# Side-chain swaps in a nanobody against an arginine transporter

The target was an arginine transporter from Alphaproteobacteria.

Target sequence, possibly a single domain: MKTFAFAAALAVFSVPVIEAHAGPIESACLRSDRPGASRGLCGCIQNAADLTLTRGDQKQAARFFRDPHEAQEVRQSDRRRDAAFWERYRRFGATAEAFCS

Starting nanobody, numbered sequentially rather than by an antibody scheme: EVQLVESGGGVVQPGGSLRLSCAASGFTFSSYGMSWVRQAPGKGPEWVSSIIGRGGTTLYADSVKGRFTISRDNSKNTLYLQMNSLRPEDTALYYCAKEVLPLPGLYGYSSQGTLVTVSS

The two are predicted to dock like this:
Amino acid sequence: MKTFAFAAALAVFSVPVIEAHAGPIESACLRSDRPGASRGLCGCIQNAADLTLTRGDQKQAARFFRDPHEAQEVRQSDRRRDAAFWERYRRFGATAEAFCS
Amino acid sequence: EVQLVESGGGVVQPGGSLRLSCAASGFTFSSYGMSWVRQAPGKGPEWVSSIIGRGGTTLYADSVKGRFTISRDNSKNTLYLQMNSLRPEDTALYYCAKEVLPLPGLYGYSSQGTLVTVSS
């Protein structure tokens, strides 16, 4: 008697391990020493950033967590590019406050 | 409701000192970065100093560095600005501001301000 073992070769679809990267705002927020920064809040802030900021803007805003003095320099800058960025950043902040408070 | 009430402004001679206080209520004071901002007559708002982070990291505008000291007492919900070696160009309305969420440089609330006048 020959026993047929059905080896169902489950094709293990090797999904490439795509590392789920926190967005740049979320990552910078979580690595900061700001006392209000939590996983839930930093994630919510990132969602607001995805709705309101380009990827380039998000990288610039992420630097503010590492160098808060840079945020003040940009806020007070007379350069047209900085003033335009600051207006987008301010609108992002308003969206984040509405969603995440 | 969020309230920020500052005091300690006045008239002082050049080289003098003042200490500003900002009493906070209506939020968890220790969870937010706090700043001092000033507005001189006929000018836009100028950031002066911030205190942020769990370790109380302090930041100063170049124009006040070495002369002004920001501090906070979380047990009293109070922010301070010690101003030494005052100059006529320090004349301004000084107000305190609370960060919006943990977002650098964005302020959701600010006080009405206290006038500091530095003149002979």
């Amino acid at each position: 008697m020959k026993t047929f073992a059905f080896a169902a070769a489950l094709a293990v679809f090797s999904v490439p391990v795509i590392e789920a990267h926190a967005g740049p705002i979320e990552s910078a927020c979580l690595r900061s020493d700001r006392p209000g920064a939590s996983r839930g809040l930093c994630g919510c802030i990132q969602n607001a950033a995805d709705l309101t900021l380009t990827r380039g803007d998000q990288k610039q805003a992420a630097r503010f967590f590492r160098d808060p003095h840079e945020a003040q320099e940009v806020r007070q800058s007379d350069r047209r590019r900085d003033a335009a960025f600051w207006e987008r950043y301010r609108r992002f902040g308003a969206t984040a406050e509405a969603f995440c408070s | 409701e969020v309230q920020l009430v500052e005091s300690g402004g006045g008239v002082v001679q050049p080289g003098g000192s003042l200490r500003l206080s900002c009493a906070a209520s209506g939020f968890t004071f220790s969870s937010y970065g706090m700043s001092w901002v000033r507005q001189a007559p006929g000018k836009g708002p100028e950031w002066v100093s911030s205190i942020i982070g769990r370790g109380g990291t302090t930041l100063y505008a170049d124009s006040v560095k070495g002369r002004f000291t920001i501090s906070r007492d979380n047990s009293k919900n109070t922010l301070y600005l010690q101003m030494n070696s005052l100059r006529p160009e320090d004349t301004a309305l000084y107000y305190c501001a609370k960060e919006v969420l943990p977002l650098p440089g964005l302020y959701g609330y600010s006080s009405q301000g206290t006038l500091v006048t530095v003149s002979s």

All structures and binding outcomes described here were computed rather than measured.

## Leu103Tyr

The first candidate replaced binder Leu103, which rested against the target's helical residues Ile45 and Phe92, with tyrosine. The predicted consequence was greatly weakened binding, so the starting design remained the baseline, the best design so far. The candidate could not be placed reliably, perhaps because a large ring with a polar tip suited this hydrophobic site poorly.

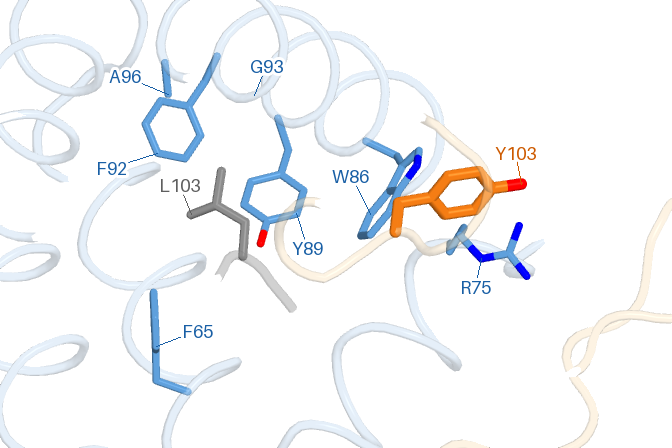
Leu103Tyr is overlaid on the baseline pose, with the old side chain gray, the new one orange and target residues, including Tyr89 and Phe92, blue. Only one of the repeated predictions is pictured each time, with dashes for its possible hydrogen bonds; the discussion ignores those that don't recur across predictions.

## Arg54Phe

Binder Arg54, whose backbone hydrogen-bonded to that of target loop residue Asp33, became phenylalanine. In silico, the swap lowered affinity, and it was dropped. Phenylalanine kept the bond and leaned on target Pro35, but binder Trp47 lost its backbone hydrogen bond to target Gln76. A positive charge may have suited the acidic Asp33 better.

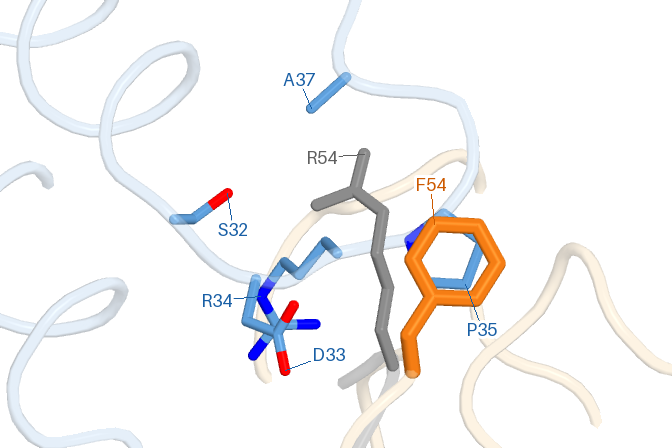
Arg54Phe is shown with target Asp33, Arg34 and Pro35.

## Arg54Ser

The same arginine beside target Asp33 was next shortened to serine. According to the prediction, this made the binder far worse at holding the target, and arginine stayed. Serine only grazed target Pro35, and binder Ile52 lost contact with target Arg34. Since phenylalanine had preserved the backbone bond, a large side chain probably helped seat this loop.

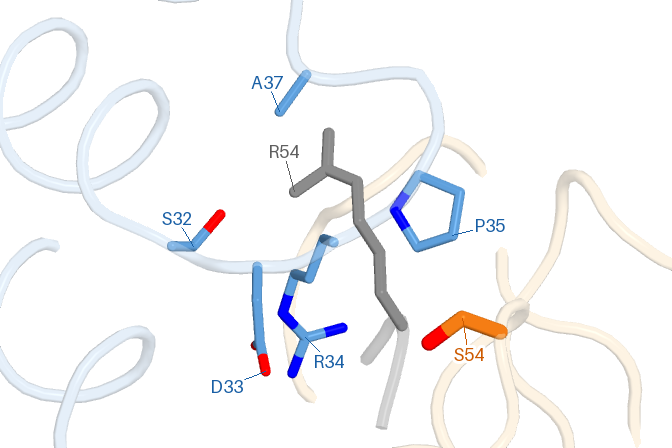
Arg54Ser appears beside target Asp33, Arg34 and Pro35.

## Leu103Met

Methionine replaced binder Leu103 against target Ile45 and Phe92. The computed result was much weaker binding, leaving the baseline unchanged. Methionine touched target Phe92, Gly93 and Ala96 but no longer Ile45, suggesting that an unbranched chain could not reproduce leucine's fit.

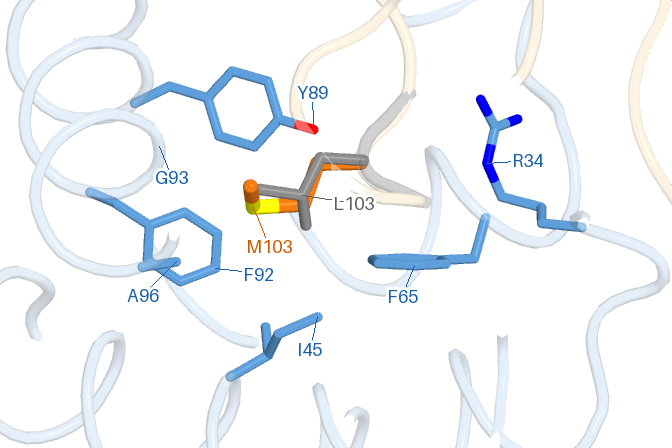
Leu103Met is shown among target Ile45, Phe92, Gly93 and Ala96.

## Leu103Phe

This candidate exchanged binder Leu103, the partner of target Ile45 and Phe92, for phenylalanine. Modelled affinity fell sharply, and leucine was retained. The ring kept both contacts and added target Gly93 and Ala96, but the binder shifted and its Pro102 left target Leu41. The site apparently accepted extra bulk only by disturbing the surrounding fit.

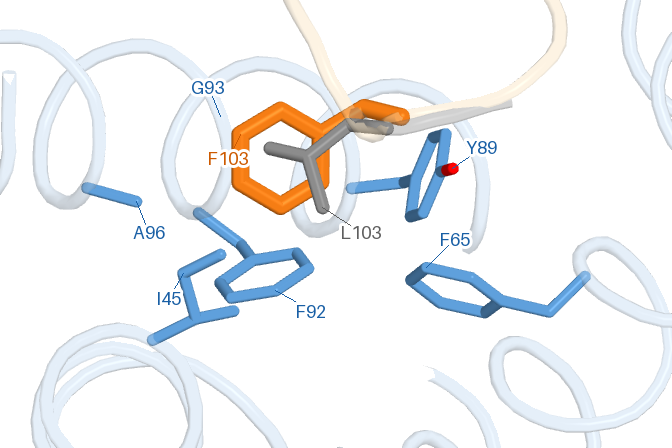
Leu103Phe is drawn with target Ile45, Phe92, Gly93 and Ala96.

## Ser31Met/Val100Leu

Binder Ser31, which only brushed target Pro35 and Gly36, became methionine, while Val100, lying against target Glu97, became leucine. The binder was predicted to hold the target better, and this candidate became the baseline. Met31 settled on target Pro35, and Leu100 reached target Gly93 as well as Glu97. Longer hydrophobic chains plausibly filled spare room, although neither swap was tested alone.

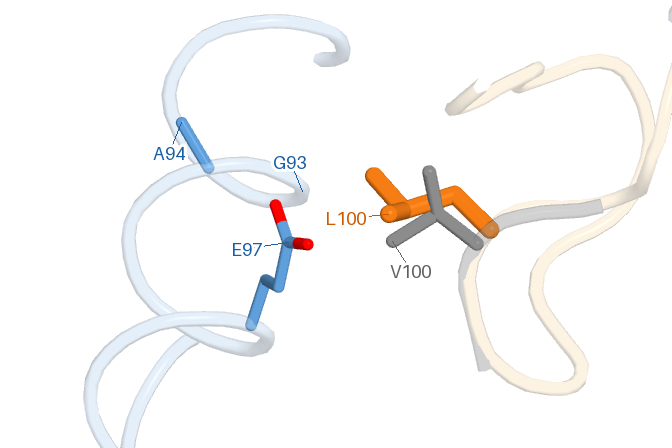
Val100Leu is shown with target Gly93, Ala94 and Glu97.

## Glu99Trp

Binder Glu99, which formed a salt bridge with target Arg34, was changed to tryptophan. The predicted consequence was severely weakened binding, and the swap was discarded. No dependable pose emerged. Removing the arginine's charge partner and inserting a bulky ring could each have contributed.

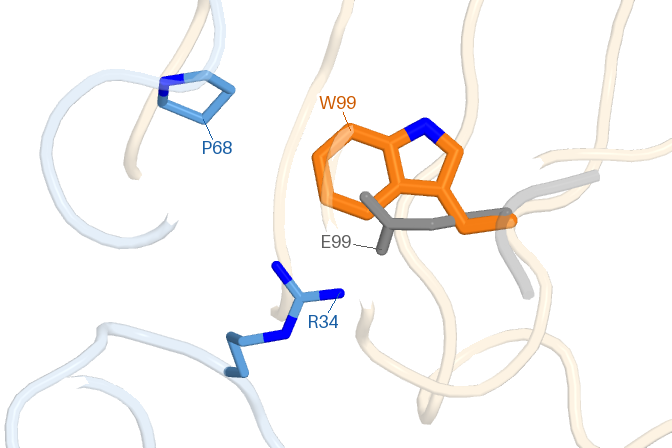
Glu99Trp appears with target Arg34 and Pro68.

## Pro104Glu

Glutamate replaced binder Pro104, which nestled against target Arg34, Phe64 and Phe65 and hydrogen-bonded through its backbone to target Tyr89. In silico, affinity dropped steeply, so proline stayed. The binder's placement was uncertain, but burying a charge among aromatic rings while loosening the backbone was probably costly.

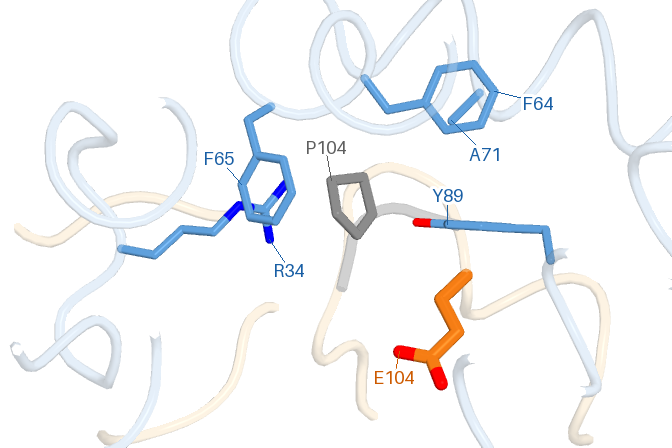
Pro104Glu is overlaid on the baseline pose beside target Arg34, Phe64, Phe65 and Tyr89.

## Pro102Ser

Binder Pro102, in contact with target Arg34, Leu41 and Ile45, became serine. According to the prediction, the binder held the target better, and Ser102 entered the baseline. Serine retained only the Arg34 contact, so the contacts did not explain the gain. Release from proline's backbone constraint was one possibility.

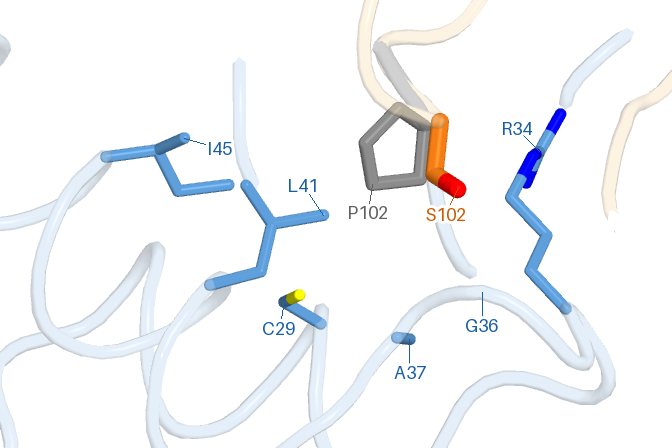
Pro102Ser is shown with target Arg34, Leu41 and Ile45.

## Gly53Lys/Gly55Tyr

Lysine replaced binder Gly53, which skimmed target Asp33, Arg34 and Pro35, and tyrosine replaced Gly55, whose backbone hydrogen-bonded to Asp33. The computed effect was much weaker binding, and neither swap was kept. Lys53 touched Asp33, but Tyr55 found no stable partner. Binder Ser102 gained a hydrogen bond to the target's Pro35 backbone, while binder Met31 left Pro35 and Tyr60 lost its backbone bond to target His69. The combined bulk may have distorted the binder loop.

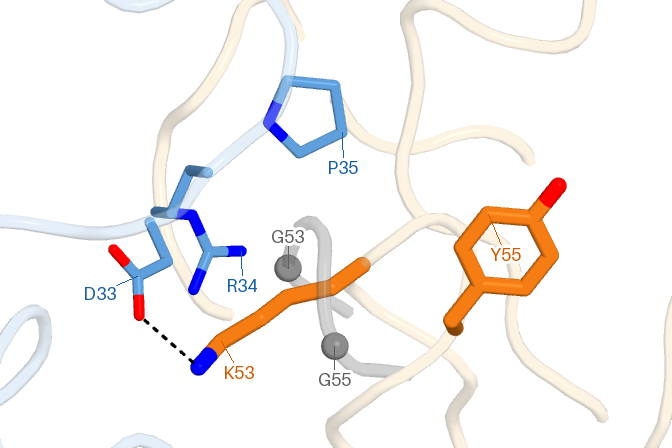
Gly53Lys/Gly55Tyr is drawn beside target Asp33, Arg34 and Pro35.

## Ser102Pro/Pro104Phe

Binder Ser102, resting on target Arg34, reverted to proline, and Pro104, which engaged target Arg34, Phe64, Phe65 and Tyr89, became phenylalanine. Modelled affinity was far lower, and the baseline stood. The candidate had no reliable pose. Moving the proline may have reshaped the loop, or the new ring may have been too large.

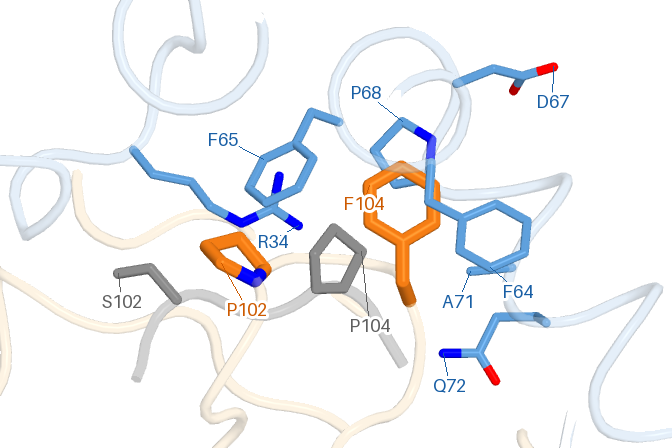
Ser102Pro/Pro104Phe is overlaid on the baseline pose with target Arg34, Phe64, Phe65 and Pro68.

## Leu59Asn/Leu103Tyr

Binder Leu59, which lay on target Pro68, became asparagine, and Leu103, against target Ile45 and Phe92, became tyrosine. The pair was predicted to hold the target far less well and was set aside. Its placement was unresolved. Leu103Tyr had behaved similarly alone and may have sufficed, leaving the effect of Leu59Asn unknown.

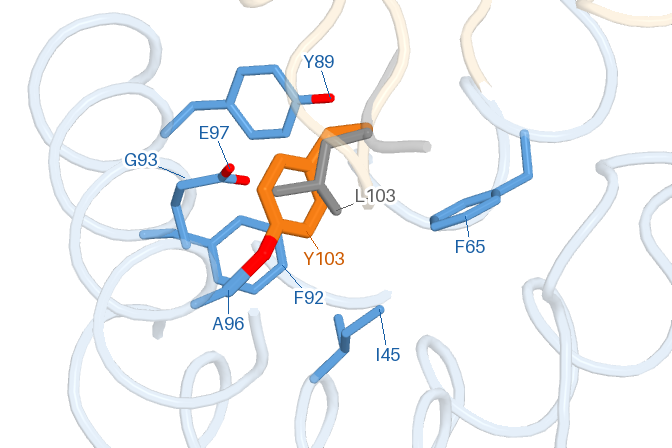
Leu103Tyr is shown among target Ile45, Phe92 and Ala96.

## Gly55Arg

Arginine replaced binder Gly55, which met target Asp33 through a backbone hydrogen bond. The predicted consequence was strengthened binding, and Arg55 joined the baseline. It preserved the bond and also lay against Asp33. A flexible, positively charged chain probably complemented this acidic loop residue.

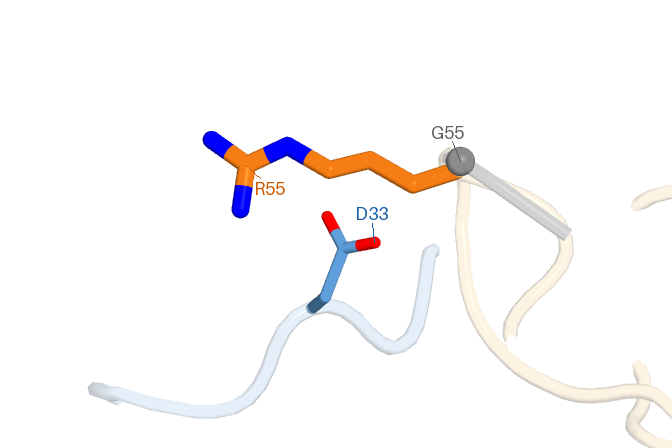
Gly55Arg appears beside target Asp33.

## Gly105Asn

Binder Gly105, only lightly touching target Ala71, Gln72, Arg75 and Trp86, became asparagine. In silico, the swap greatly lowered affinity, so glycine remained. Asparagine pressed on Ala71, but binder Trp47, Ile52 and Leu106 lost their respective interactions with target Gln76, Pro68 and Trp86. A side chain here may have acted as a wedge against the target's helices.

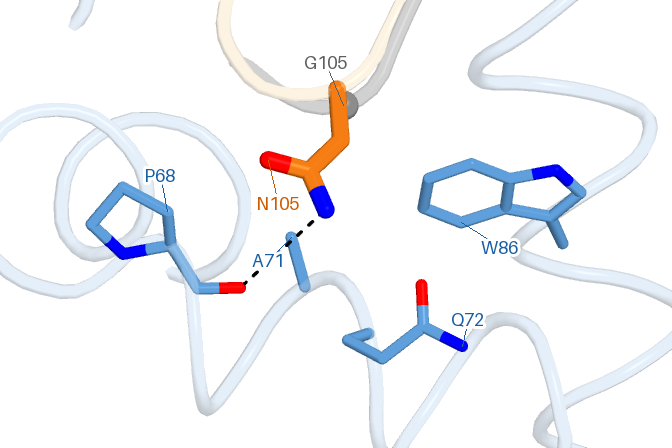
Gly105Asn is shown with target Pro68, Ala71, Gln72 and Trp86.

## Ser102Pro

Binder Ser102, in contact with target Arg34, was returned to proline, this time alone. According to the prediction, the binder became far worse at holding the target, and serine was kept. Proline regained target Leu41 and Ile45, so again the contacts did not account for the outcome. The comparisons in both directions were consistent with proline straining the loop.

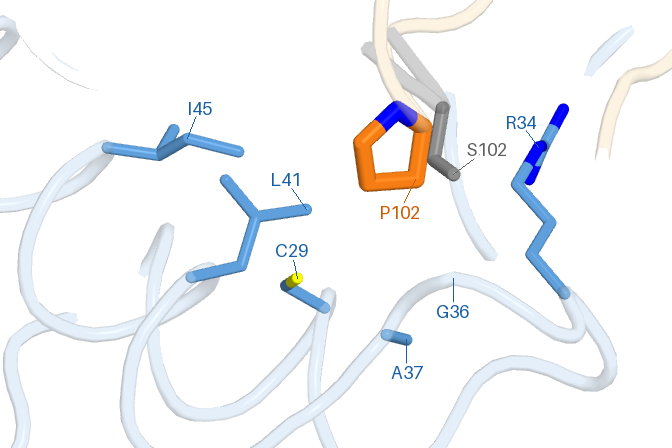
Ser102Pro is drawn with target Arg34, Leu41 and Ile45.

## Leu101Phe/Gly105Leu

Phenylalanine replaced binder Leu101, then touching target Leu41, Ala96 and Glu97, and leucine replaced Gly105, which grazed target Ala71, Gln72, Arg75 and Trp86. The computed result was greatly weakened binding, and both swaps were dropped. Phe101 traded Leu41 for target Cys100 and Ser101, while Leu105 met Ala71, Gln72 and Trp86.

Binder Arg54 gained a hydrogen bond to the target's Arg34 backbone, but binder Trp47 and Tyr107 lost theirs to target Gln76 and Gln72, respectively, and binder Leu106 left Trp86. The resemblance to Gly105Asn suggested crowding at position 105, although Leu101Phe may also have contributed.

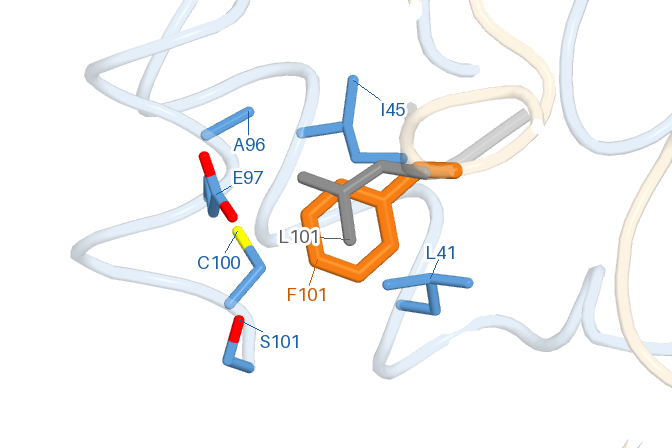
Leu101Phe is shown with target Leu41, Ala96, Glu97, Cys100 and Ser101.

## Ser31Met/Gly55Arg/Val100Leu/Pro102Ser

The best design overall carried Ser31Met/Gly55Arg/Val100Leu/Pro102Ser. It had a confidently modelled interface and was predicted to bind far better than the starting nanobody.

Final sequence: EVQLVESGGGVVQPGGSLRLSCAASGFTFSMYGMSWVRQAPGKGPEWVSSIIGRRGTTLYADSVKGRFTISRDNSKNTLYLQMNSLRPEDTALYYCAKELLSLPGLYGYSSQGTLVTVSS

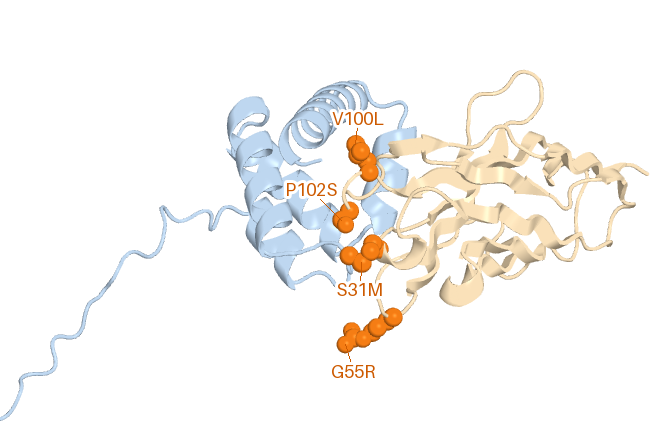
The final complex is shown with the target pale blue, the binder pale orange and the side chains that differ from the start as orange spheres.

The predictions favored an interface carried by binder residues 99 to 107. They preferred acidic Glu99 opposite target Arg34, branched Leu103 against target Ile45 and Phe92, and compact Pro104 beside target Phe64 and Phe65. Serine was favored over proline at binder position 102, and glycine at 105. Binder Leu101, Leu106 and Tyr107 also contacted the target's helices, as did Trp47, Ile52, Leu59 and Tyr60, though none was varied alone.

Facing the target loop around Asp33, the predictions favored long, positively charged arginines at binder positions 54 and 55. The longer hydrophobic chains of binder Met31 and Leu100 were favored as a pair. The predictions argued against aromatic rings or methionine at 103, tryptophan at 99, a negative charge at 104 and added bulk at 105, and did not reward new contacts at 103 or 105 that came at the expense of existing ones.